# A minibinder on the helical face of a bacterial four-helix bundle

The surface covered by the binder was a stretch of helices on a bacterial four-helix bundle protein. Small side chains and a methionine lay between exposed tyrosines, with a glutamate near the middle and further charged groups around the rim. A 94-residue minibinder met this face mainly with its second and third helices and the loop between them. All structures and binding outcomes described here were computed, and none was measured.

Target sequence: MARDYTKIKAWQLADELALLVYKATKEFPKSEIWGLTSQMRRAAVSVPANIVEGSARRNSREYLQFLYIAMSSLAELSYYIKFTNELGYLDTNRYEELWGKIQEGLRTLQGLISYIEKSGV

Starting binder sequence: MSVEELREKLKKALNSGYLKAEITYGGKTYEVLIPARKYVGEPHPKDFVASEIILQAFAKMVEEGTFDPKDFDLDEFDRAVEEALKKIKPKAKQ

A model of the two together, with the target as the first chain:
Amino acid sequence: MARDYTKIKAWQLADELALLVYKATKEFPKSEIWGLTSQMRRAAVSVPANIVEGSARRNSREYLQFLYIAMSSLAELSYYIKFTNELGYLDTNRYEELWGKIQEGLRTLQGLISYIEKSGV
Amino acid sequence: MSVEELREKLKKALNSGYLKAEITYGGKTYEVLIPARKYVGEPHPKDFVASEIILQAFAKMVEEGTFDPKDFDLDEFDRAVEEALKKIKPKAKQ
Repeated sequence: MARDYTKIKAWQLADELALLVYKATKEFPKSEIWGLTSQMRRAAVSVPANIVEGSARRNSREYLQFLYIAMSSLAELSYYIKFTNELGYLDTNRYEELWGKIQEGLRTLQGLISYIEKSGV
Repeated sequence: MSVEELREKLKKALNSGYLKAEITYGGKTYEVLIPARKYVGEPHPKDFVASEIILQAFAKMVEEGTFDPKDFDLDEFDRAVEEALKKIKPKAKQ
């Protein structure tokens, strides 16, 4: 039985984060279109996409596997945000906003994983 | 490590086919092999190589049963990735 992913807080935060990444990368140099811009947007969309995919699984172990992939995409995005900040592509306010949203997303995703592990379903 | 240093390591790694990275996280060290041919032509290979390290490290942690999602520390992991990049080297030819 598929879950309604729009009610999953981790998905809601991941979706918001992906939108913020798209907005932030619009101002990147055009030379990055096929480099950092493309890679950051791919990582950002991968987070909510894997939550959706996992939520459609009946088996909780399968669900968890997709959530682990979502966590790895958050780690990728964290690296890119630090790297692009060091390159000067992000101002301090934008960097802090993205970093805070990643941390909030991680905490919420960890809570979801714990809930599924305890439920055993 | 500079982009130029990483590119030279990728070129040297074409002999064995791989760069070797070691990432230490949570008290455990994971060896990751980065296919040199895939990235040697990139103008800015560091972000692709870092992504490869991250994805392979996660896969290894899950496969080996050492990944604890409840205790995952993103700051520690990011530092571990940077250290792995600093020490990355061509894999020795067999």

Each change was made to the working design, the best binder up to that point, and judged against it.

## 1. F48->Q

Changing binder F48 to glutamine was predicted to weaken binding greatly. The phenylalanine, in helix 2, had rested against target Q39. The variant could not be placed reliably on the target, so what the glutamine did remained unclear.

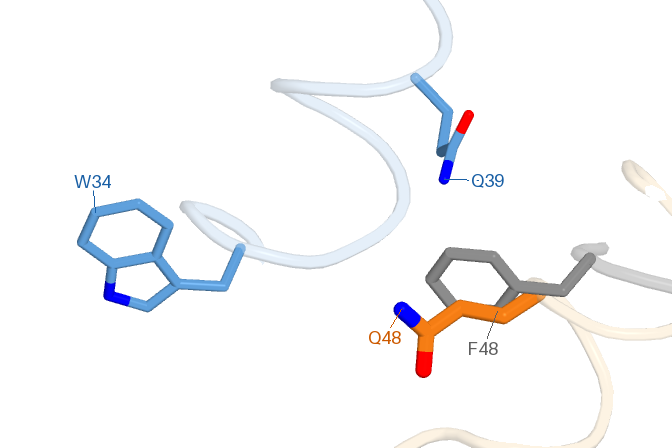
F48->Q near target W34 and Q39, with the old side chain gray, the new one orange and target residues blue. Only one of the repeated predictions is pictured each time, with dashes for its possible hydrogen bonds; the text follows the consensus of the predictions, so the two can differ.

## 2. K70->Q

With K70->Q, the modelled interaction got much weaker. Binder K70, in the connecting loop, had touched target S114 and formed a salt bridge with E117. A neutral amide cannot keep that charge pairing, a plausible cost, although no dependable structure of the variant emerged.

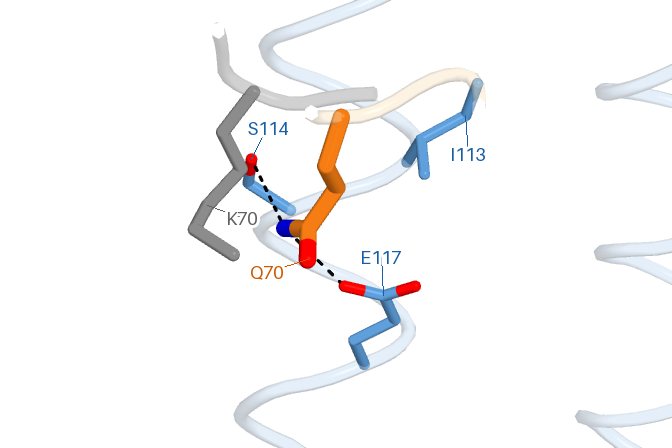
K70->Q beside target I113, S114 and E117.

## 3. L85->Y

The calculation disfavored L85->Y in binder helix 3. Leucine had lain against target Y79, and a larger, rigid ring may have fitted there less well. The variant's position on the target was too uncertain to tell.

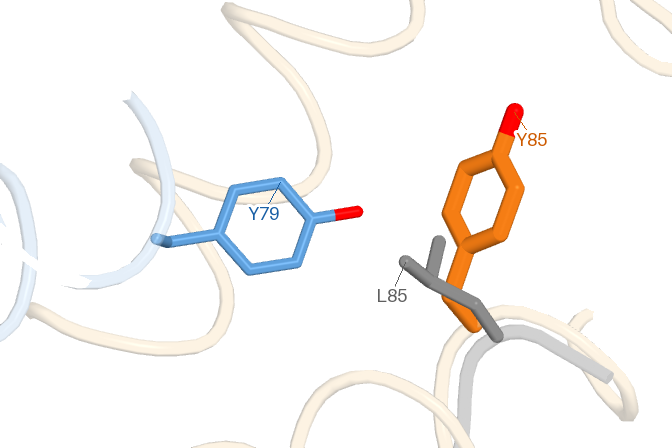
L85->Y beside target Y79.

## 4. K70->F

Phenylalanine in place of binder K70 was predicted to impair binding severely. Again the complex could not be modelled with confidence. Both a polar and an aromatic replacement had now fared badly, suggesting that the starting design benefited from a positive charge near target E117.

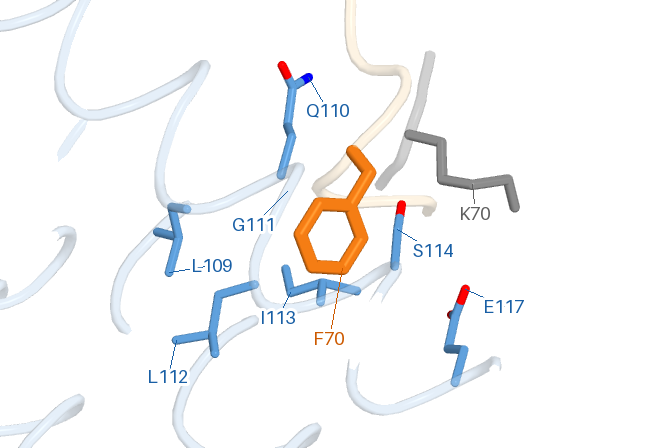
K70->F overlaid on the working design's pose, near target Q110, I113, S114 and E117.

## 5. F58->Y

F58->Y was strongly disfavored by the calculation. This ring in binder helix 2 had covered target M71, S72 and A75. Tyrosine adds a hydroxyl that needs room and a hydrogen-bond partner, which this largely nonpolar patch may not have offered. No reliable pose was available to check the idea.

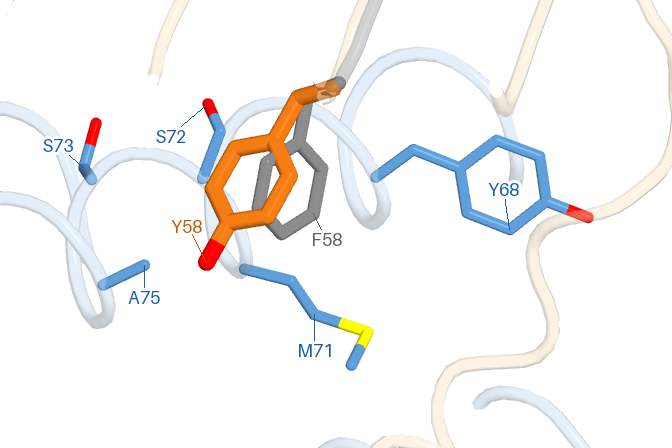
F58->Y overlaid on the working design's pose, near target Y68, M71, S72 and A75.

## 6. L55->R

Arginine in place of binder L55 was predicted to boost binding greatly. The leucine, in helix 2, had leaned on target E76 without offering anything to its charge. Arginine kept the packing and added a salt bridge, the likely source of the gain, although binder K46 lost contact with target F83. This variant became the working design.

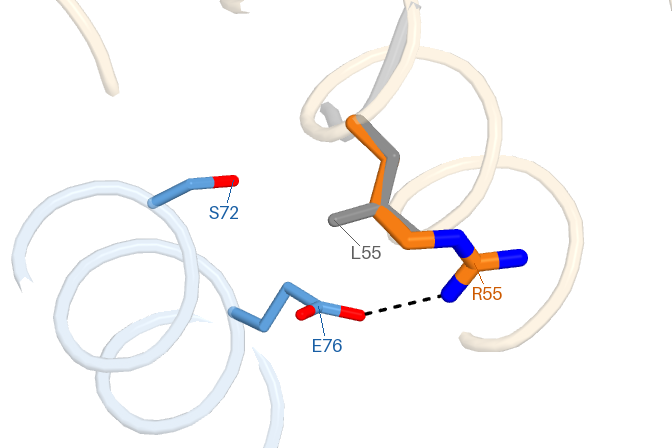
L55->R beside target S72 and E76.

## 7. A50->W

A50->W, in helix 2, was predicted to diminish binding. Tryptophan touched target Y79, as alanine had. Elsewhere, binder D47 gained a backbone hydrogen bond to target Y80 but left F83, binder H44 lost its hydrogen bond to target E32, and binder F58 lost contact with target A75. The bulky ring probably shifted the helix.

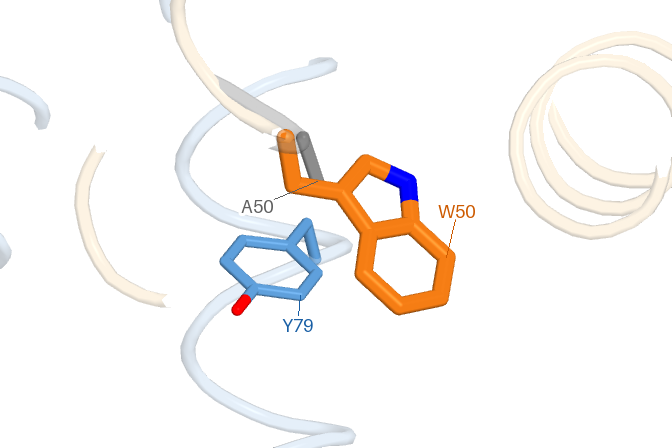
A50->W against target Y79.

## 8. A50->L

The modelled interaction got far weaker with A50->L. Leucine also met target Y79, and binder K70 gained contact with target S114, but binder H44, D47 and L85 lost their respective contacts with target E32, F83 and Y79. Together, the two replacements suggested that position 50 had room only for a small residue.

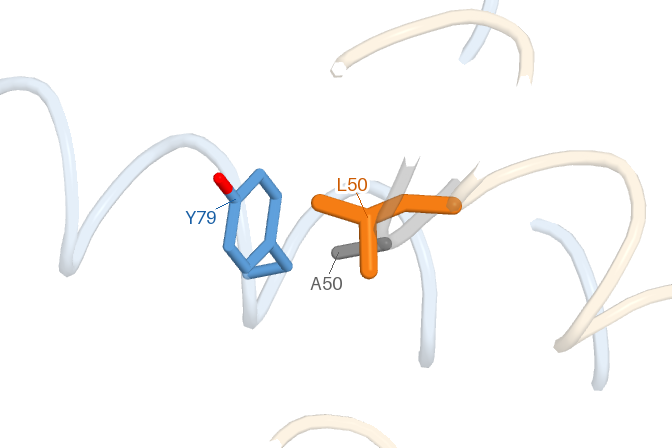
A50->L against target Y79.

## 9. S51->A

Removing a hydroxyl by S51->A was predicted to weaken binding. Binder S51, one helical turn from R55, had hydrogen-bonded to target E76, whereas alanine only grazed E76 and Y80. The glutamate apparently benefited from a second polar partner even with arginine present.

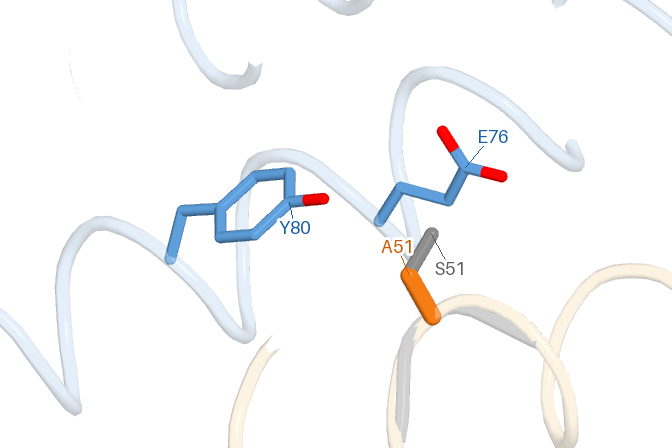
S51->A near target E76 and Y80.

## 10. F67->I

F67->I, in the binder's connecting loop, was disfavored by the calculation. Phenylalanine had spanned target Y68 and M71, while the shorter, branched isoleucine reached only Y68. Losing the nonpolar contact with methionine was the likely cost.

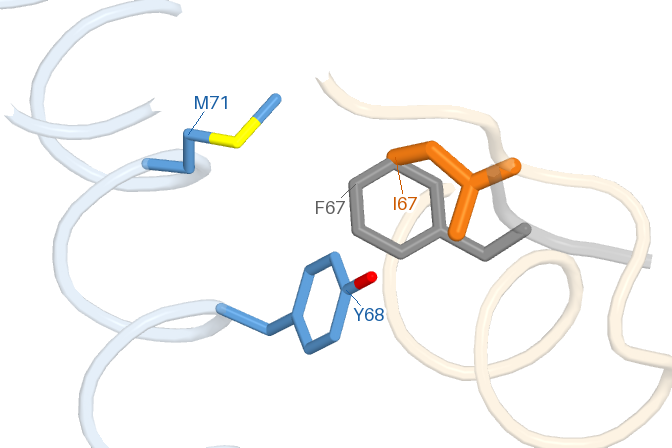
F67->I beside target Y68 and M71.

## 11. F48->Q

Made on the working design that contained R55, F48->Q was predicted to improve binding. Binder F48 had lain on target G35 and Q39, and glutamine made no persistent contact, so the contacts did not explain the gain. The same change had been strongly disfavored in design 1, showing how much a prediction can depend on the rest of the binder. Q48 was carried forward with R55.

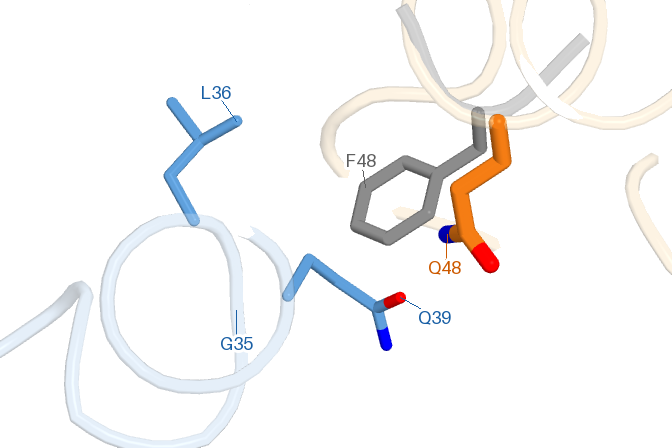
F48->Q near target G35, L36 and Q39.

## 12. D78->L

The modelled interaction got stronger with D78->L. In binder helix 3, aspartate had made a hydrogen bond to target S78 and a salt bridge with K82. Leucine packed against both and also reached target Y79. Meanwhile, binder I54 gained contact with Y79, and binder P69 left target Y68.

Polar contacts must repay the cost of stripping water from a charged group, and here nonpolar packing seemed the better bargain. L78 joined the working design.

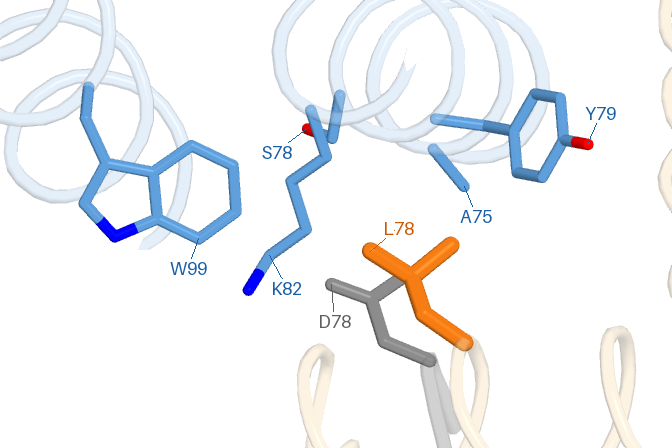
D78->L among target A75, S78, Y79, K82 and W99.

## 13. D75->N

D75->N left predicted binding about the same. In this working design, binder D75 in helix 3 only brushed target K82 and W99, and asparagine did likewise. The starting design's salt bridge to K82 was already absent, so the charge probably had little to contribute. The change was not kept.

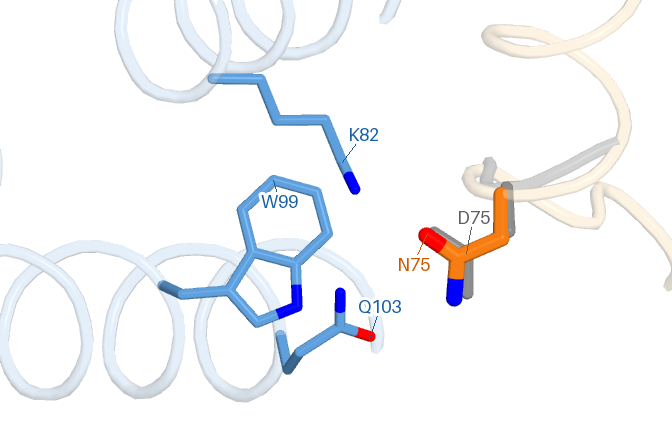
D75->N near target K82, W99 and Q103.

## 14. F58->L

Leucine at binder position 58 was predicted to diminish binding sharply. Of the three target residues under the phenylalanine, M71, S72 and A75, it retained only S72. Binder H44 and F77 also lost contact with target E32 and A75, respectively, although binder L78 reached target W99. Taken with design 5, this suggested that the site preferred a broad ring without a polar tip.

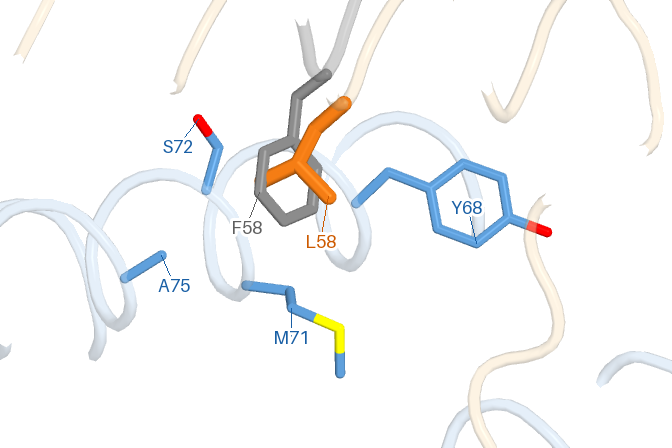
F58->L beside target Y68, M71, S72 and A75.

## 15. L78->F

Enlarging binder L78 to phenylalanine was predicted to impair binding. The ring kept contact with target S78, Y79 and K82 and added A75, while binder H44 reached target F83 and binder S51 reached target Y80. However, binder D47, L74 and F77 lost their respective contacts with target L36, S78 and A75. The ring may have gained its space by displacing its neighbors.

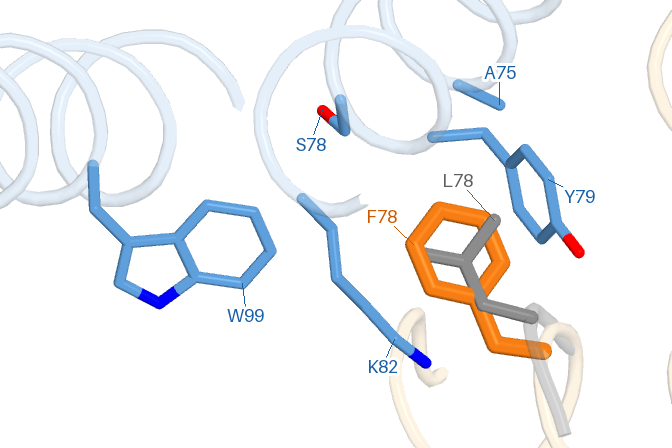
L78->F among target A75, S78, Y79, K82 and W99.

## 16. D47->P

D47->P was favored by the calculation. Near the start of binder helix 2, aspartate had sat against target L36, Y80 and F83, whereas proline met Y79, Y80 and F83. Binder V81 and E82 gained contact with target Y79, and binder H44 moved its packing from target E32 to F83. Binder I54 lost target Y79, and binder F58 lost target A75.

Proline is often tolerated in a helix's first turn, and its nonpolar ring probably suited these aromatic neighbors better than a carboxylate did. The change was kept.

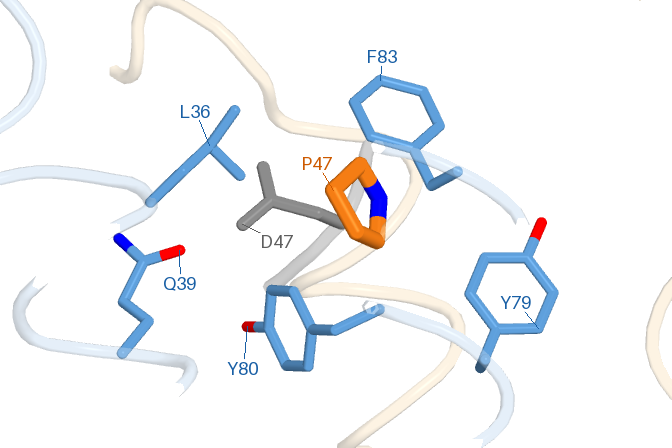
D47->P among target L36, Q39, Y79, Y80 and F83.

## The final design

Design 16 was the best overall, combining D47->P + F48->Q + L55->R + D78->L. It was predicted to bind far more strongly than the start, and its interface was modelled with confidence.

Final binder sequence: MSVEELREKLKKALNSGYLKAEITYGGKTYEVLIPARKYVGEPHPKPQVASEIIRQAFAKMVEEGTFDPKDFDLDEFLRAVEEALKKIKPKAKQ

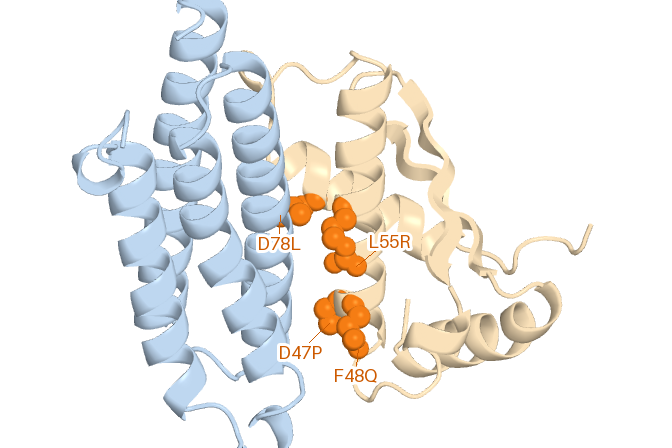
The final complex, with the target pale blue, the binder pale orange and the side chains that differ from the start as orange spheres.

## What this target wants from a binder

The predictions favored polar partners for target E76: arginine at binder position 55, which gave the largest single gain, and a hydrogen-bonding serine at 51. Around that center they favored nonpolar side chains of well-matched size. These were phenylalanines at binder positions 58 and 67 over target M71, leucines at 78 and 85 against target Y79, and proline at 47 beside target Y79, Y80 and F83. Alanine was preferred at binder position 50, also facing Y79.

The calculations argued against extra bulk at binder positions 50, 78 and 85, smaller aliphatic residues at 58 and 67, and a hydroxyl on the ring at 58. Aspartate was the poorer choice at both 47 and 78, even where it formed a salt bridge.

Two preferences called for caution. Replacing binder K70 was strongly disfavored in the starting design, although that lysine made no steady contact in the final model. Glutamine at binder position 48 was favored only once R55 was present.